Side-chain mutations in a minibinder against a bacterial YdhG-like domain-containing protein

The target was a bacterial YdhG-like domain-containing protein.

Target sequence: MWVCPKCGRSFKNVDQSHYCGKPPATIEEYIAAQPEEAQDYLRQINAAIKASIPETKEKISWSMPTYWKGRNLIQFAASKRHVGLYPGPEAVEAFAAQLTEYKTSKGTIQLLYSKPLPLELIGEIAKWCEENN

Starting minibinder sequence: GSYEFRLRMNKRFKRAVLAALKHFGIKKSVMKEIERALDKFDYDEAYDLVHEEFEDGFSDFMSEFYRALQQ

All structures, and every judgment of whether a mutation strengthened, weakened or preserved binding, were computed rather than measured.

Round 1. The binder mutation Y66Q replaced a helix 4 tyrosine that lay against target G88, P89, K106, G107 and T108. The variant ranked far worse than the start, which remained the working design. It could not be placed reliably on the target. Glutamine probably lacked the broad, flat surface with which the ring had covered this glycine- and proline-containing patch.

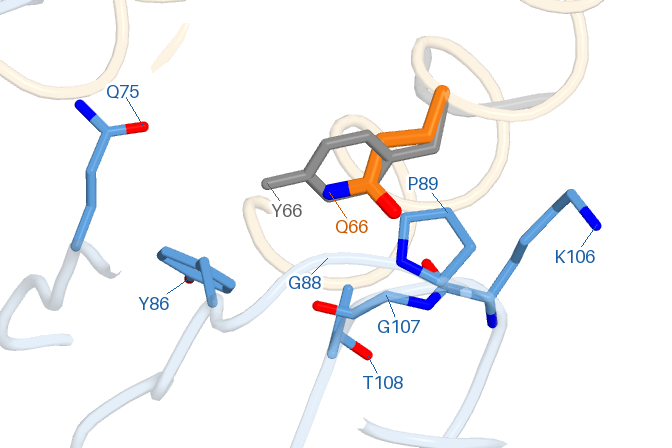
Binder Y66Q is overlaid on the earlier pose, with the old side chain gray, the new one orange, and target residues including G88, P89 and K106 blue. Here and below, any dashes link polar atoms that lie close in one sampled model; the discussion ignores those that don't recur across predictions.

Round 2. H51Y in binder helix 3 was paired with D60Q in helix 4. The histidine had only grazed target A78, and the aspartate target K103 and Q110. The calculation disfavored the pair, and it was dropped. Y51 rested on target S79 and Q60 stayed marginal, while binder Y66 lost its packing against target K106. The larger ring may have shifted the binder, although neither mutation was tested alone.

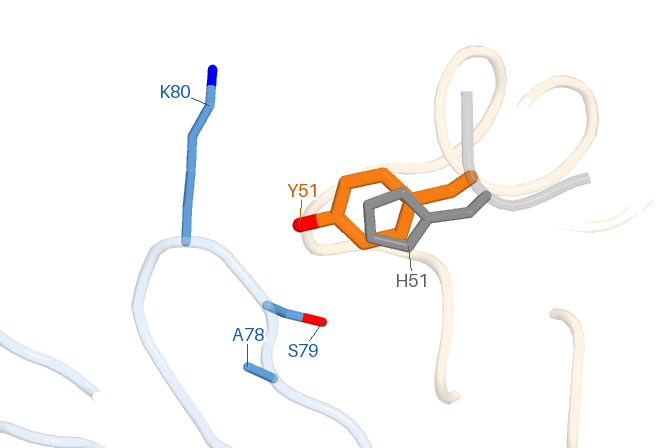
Binder H51Y is shown with target A78, S79 and K80.

Round 3. Y47L and D56Q altered binder helices 3 and 4. Y47 had rested against target W62, S63 and M64, while D56 had hydrogen-bonded to the backbone of target K80 and R81 and formed a salt bridge with R81. This variant underperformed severely in silico and was set aside. No dependable binding geometry emerged. Loss of the aromatic surface, the negative charge or both could have been responsible.

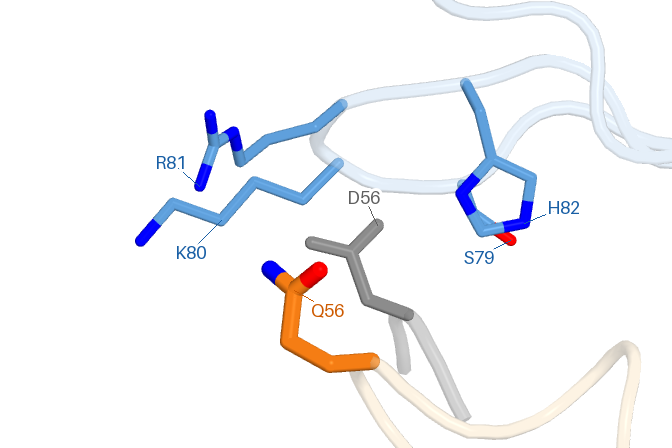
Binder D56Q appears beside target S79, K80, R81 and H82.

Round 4. E33M changed a binder helix 2 residue with no lasting target contact, and D48R reversed the charge of a helix 3 residue that had formed a salt bridge with target R9. The pair ranked better and became the working design. M33 remained off the interface, and R48 lay against R9 despite their like charges. Binder E52 took over the salt bridge, and binder D44 gained hydrogen bonds to the backbone of target W62 and S63, though some packing on target S63 and K106 was lost. The rearranged polar contacts may have outweighed the repulsion.

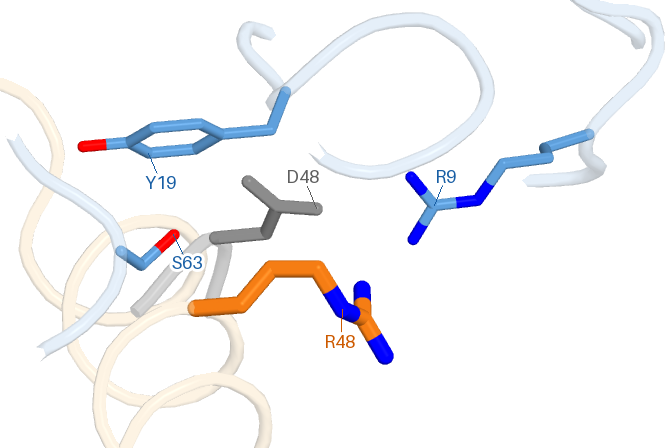
Binder D48R is drawn with target R9, Y19 and S63.

Round 5. Y43R and D44G replaced neighbors in binder helix 3. The tyrosine had leaned on target W62, and the aspartate had bonded to the backbone of target W62 and S63. The combination was computed to be unfavorable and was not kept. R43 scarcely reached W62, G44 bonded to target S63 only through its own backbone, and binder M62 lost contact with target M64. Either mutation could have loosened the hold on this loop, and glycine may also have destabilized the helix.

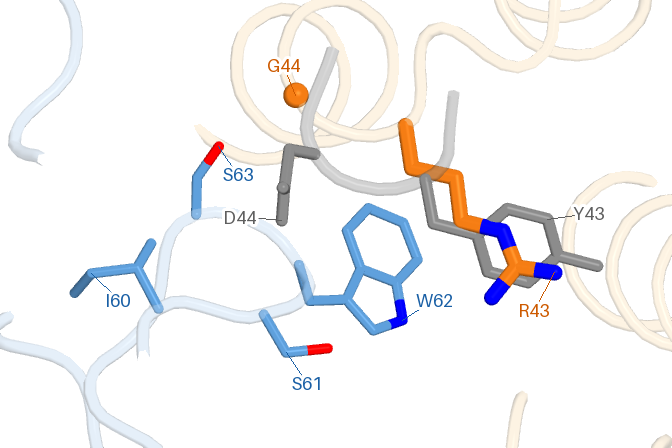
Binder Y43R and D44G are shown near target I60, S61, W62 and S63.

Round 6. F58M and S59K were made in binder helix 4. F58 had contacted target M64, A77 and Y86, while S59 had hydrogen-bonded to target H82 and Y86 and touched Q110. The calculation strongly disfavored the variant, so the working design stood. With no trustworthy model of the complex, the cause was uncertain. Lysine may have been too long for the serine's site, or methionine a poor substitute for the ring.

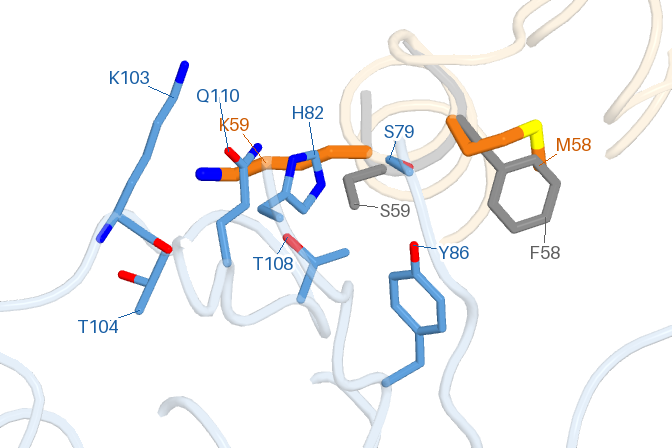
Binder F58M and S59K are superimposed on the earlier pose near target H82, Y86 and Q110.

Round 7. Y66R and R67Q also fell in binder helix 4, where Y66 had covered the target patch around P89 and G107, and R67 had lain along target K106. The variant ranked far worse and was discarded. Its position on the target could not be assigned with confidence. As in round 1, removal of the ring was a plausible cause, though R67Q may have contributed.

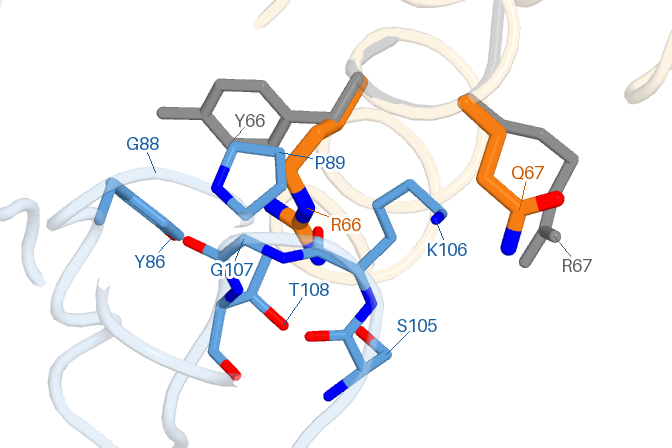
Binder Y66R and R67Q are overlaid on the earlier pose beside target P89, K106 and G107.

Round 8. Y43F removed the hydroxyl from the binder helix 3 ring that leaned on target W62. This single mutation outperformed the working design in silico and was carried forward. F43 kept the tryptophan contact, while binder D44 lost a hydrogen bond to the backbone of target S63. A less polar ring may have suited the indole better, but the contacts showed no clear gain.

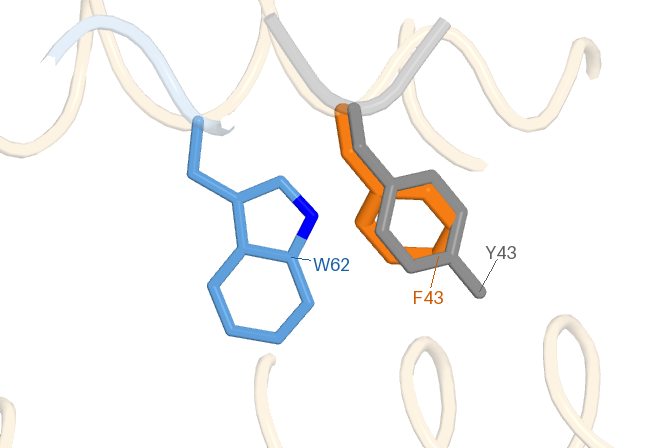
Binder Y43F is shown next to target W62.

Round 9. F13L replaced a binder helix 1 ring that touched target W62, and F54L a helix 3 ring with no persistent target contact. The calculation favored the pair, and both entered the working design. L13 still met W62, and L54 stayed clear of the target. Binder D44 gained hydrogen bonds with target S63, and binder H51 exchanged packing on target S63 and M64 for a bond to the backbone of target A78. The smaller side chains perhaps let helix 3 settle differently, but their individual effects were not separated.

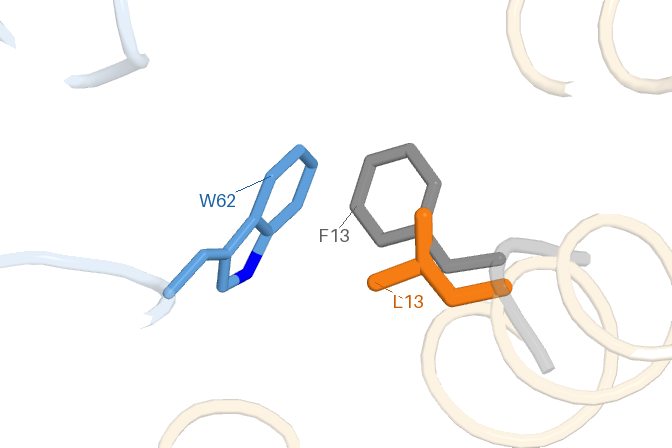
Binder F13L appears alongside target W62.

Round 10. F5E in binder helix 1 was combined with M33E, which restored the original glutamate in helix 2. Neither old residue had touched the target consistently. The variant ranked about the same, and the working design was retained. Both glutamates stayed off the interface, although binder R48 gained a contact with target Y19. The tolerated reversal suggested that D48R had mattered more than E33M in round 4.

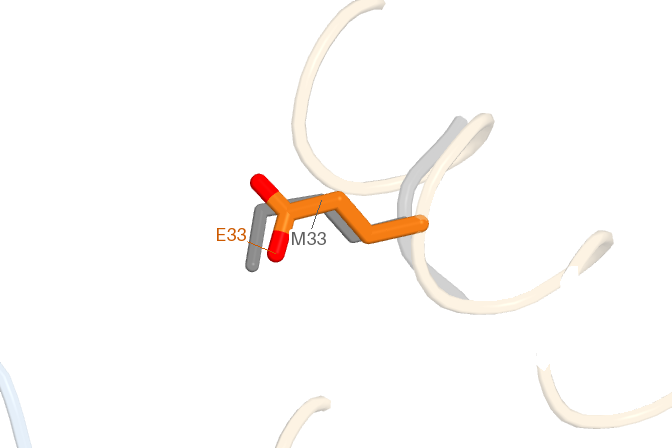
Binder M33E is shown with no target residue close enough to draw.

Round 11. L13I exchanged the binder helix 1 leucine beside target W62 for its isomer. The mutation was computed to be neutral, and leucine was kept. Isoleucine made the same contact, suggesting that this site was indifferent to where the aliphatic side chain branched.

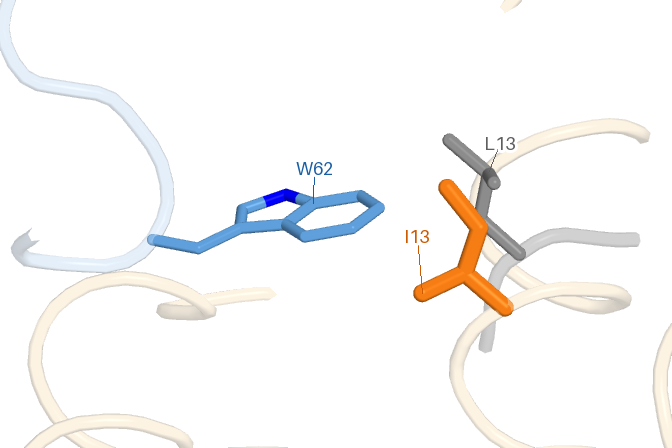
Binder L13I is drawn with target W62.

Round 12. Y66D put aspartate in place of the binder helix 4 tyrosine, which by then touched target Y86, G88, P89, K106, G107 and T108. It underperformed in silico by a wide margin and was rejected. D66 reached only P89, and binder Q70 lost its own contact with that proline. A new salt bridge between binder E45 and target R9 evidently did not compensate. Together with rounds 1 and 7, this pointed to a need for broad aromatic packing at position 66.

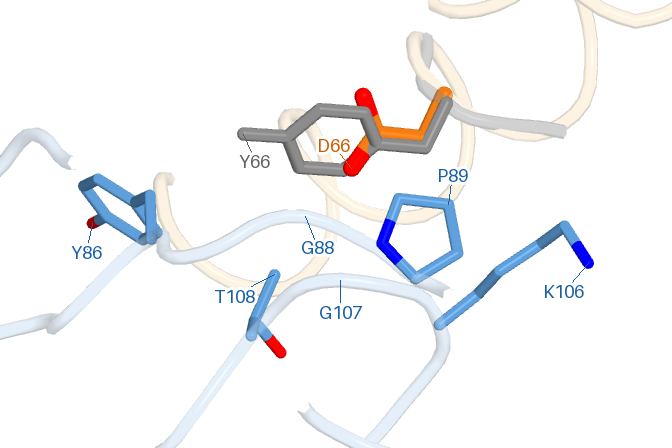
Binder Y66D is shown among target Y86, G88, P89, K106, G107 and T108.

Round 13. H51F and S63W replaced polar residues in binder helices 3 and 4. The histidine had hydrogen-bonded to target S79 and the A78 backbone, and the serine to target S105 and the K106 backbone. Computed to be highly unfavorable, the pair went no further. No reliable complex was obtained. Phenylalanine could not supply the histidine's side-chain bonds, and tryptophan was probably too bulky so near the target backbone, so either could have explained the result.

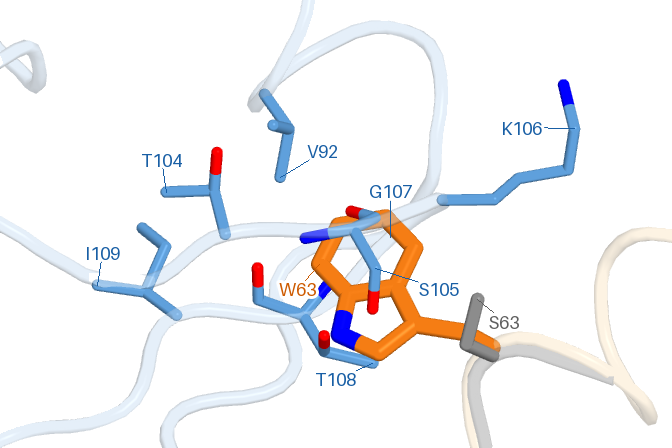
Binder S63W is laid onto the earlier pose near target S105, K106 and G107.

Round 14. D44T altered the binder helix 3 aspartate bonded to the backbone of target W62 and S63, and E55Y a binder loop residue whose backbone bonded to target S79. The pair ranked worse and was not adopted. T44 kept only its own backbone bond to target S63. Y55 added packing on target S79 and K80 and a backbone bond to K80, but binder H51 and D56 lost hydrogen bonds to that same loop. The losses at the two sites apparently outweighed the added contacts.

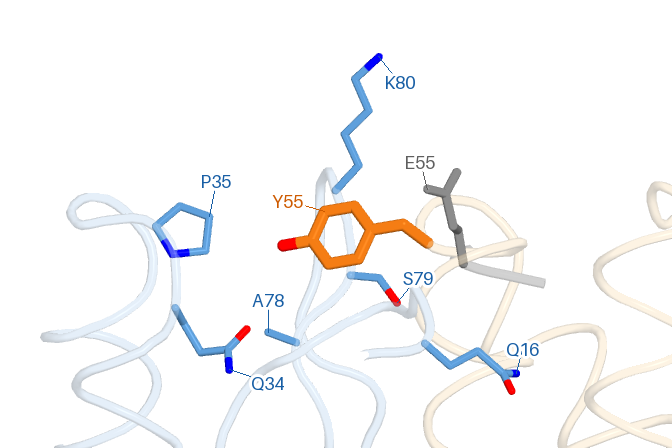
Binder E55Y appears with target residues including A78, S79 and K80.

Round 15. D44N removed the charge from the same binder aspartate, the partner of target W62 and S63. The calculation showed no clear preference, so aspartate stayed. Asparagine reproduced the hydrogen bonds, which glycine and threonine had not fully done. The position therefore seemed to depend on a polar group reaching the target backbone more than on charge.

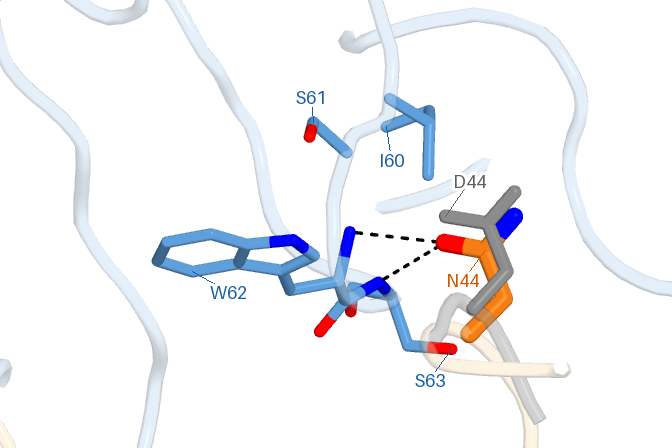
Binder D44N is shown beside target I60, S61, W62 and S63.

Round 16. H51Y and F58W enlarged rings in binder helices 3 and 4. H51 had bonded to target A78 and S79, and F58 had sat against target M64 and Y86. The variant ranked far worse, leaving the working design unchanged. Y51 kept the A78 bond and touched target Y19 but lacked the S79 bond, while W58 retained the phenylalanine's partners. Binder D56 lost its bond to target H82, and binder Y66 its contact with target Y86. Extra bulk at either site may have displaced these neighbors.

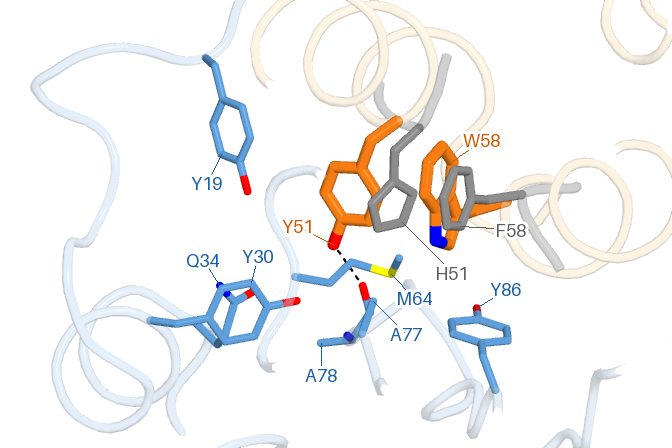
Binder H51Y and F58W are drawn with target residues including Y19, M64, A78 and Y86.

Round 17. G25K in a binder loop accompanied M33E in helix 2, both at positions without stable target contacts. The variant performed on a par with the working design in silico and was not taken up. Neither new side chain engaged the target steadily, which probably explained the lack of change.

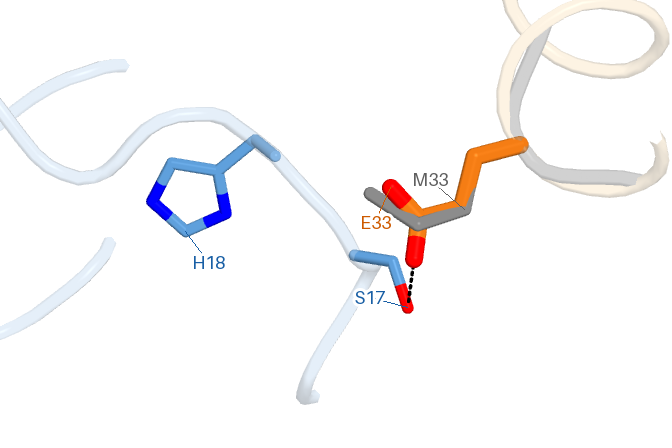
Binder M33E is shown near target S17 and H18, with the old binder laid onto the new pose.

The best design overall was that of round 9, which carried F13L, E33M, Y43F, D48R and F54L. It ranked far better than the start, and its interface was predicted with confidence.

Final sequence: GSYEFRLRMNKRLKRAVLAALKHFGIKKSVMKMIERALDKFDFDEAYRLVHEELEDGFSDFMSEFYRALQQ

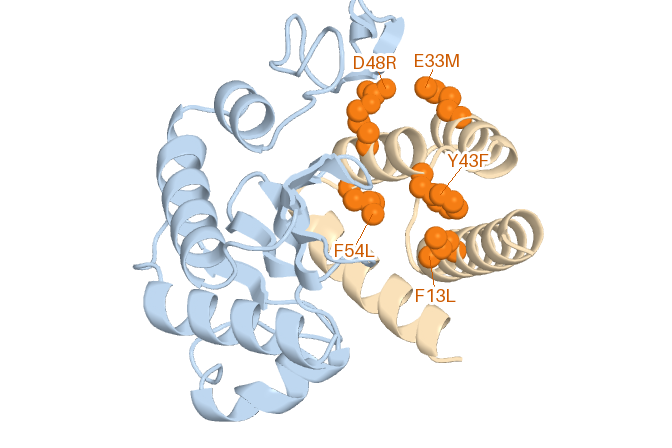
The whole final complex is shown with the target pale blue, the binder pale orange, and side chains that differ from the start as orange spheres.

The predictions favored an interface carried mainly by binder helices 3 and 4. The clearest preference was for tyrosine at binder position 66, spread over the target patch around P89 and G107. Target W62 was best served by nonpolar binder neighbors: phenylalanine at 43 and leucine or isoleucine at 13, alongside the ring of Y47. Binder position 44 suited aspartate or asparagine, either able to bond to the target backbone. Near target R9, the favored arrangement had binder R48 alongside and binder E52 supplying the salt bridge.

On the less direct evidence of paired mutations, the predictions also favored keeping binder F58 against target M64 and Y86, binder H51 and D56 bonded to the target stretch from A78 to H82, and small hydrogen-bonding serines at binder positions 59 and 63. Binder positions 5, 25 and 33, off the interface, tolerated charged residues. The calculations argued against replacing the Y66 ring with a nonaromatic polar group, and against combinations that enlarged binder residues 51, 58, 59 or 63 or gave up hydrogen bonds to the target's loops.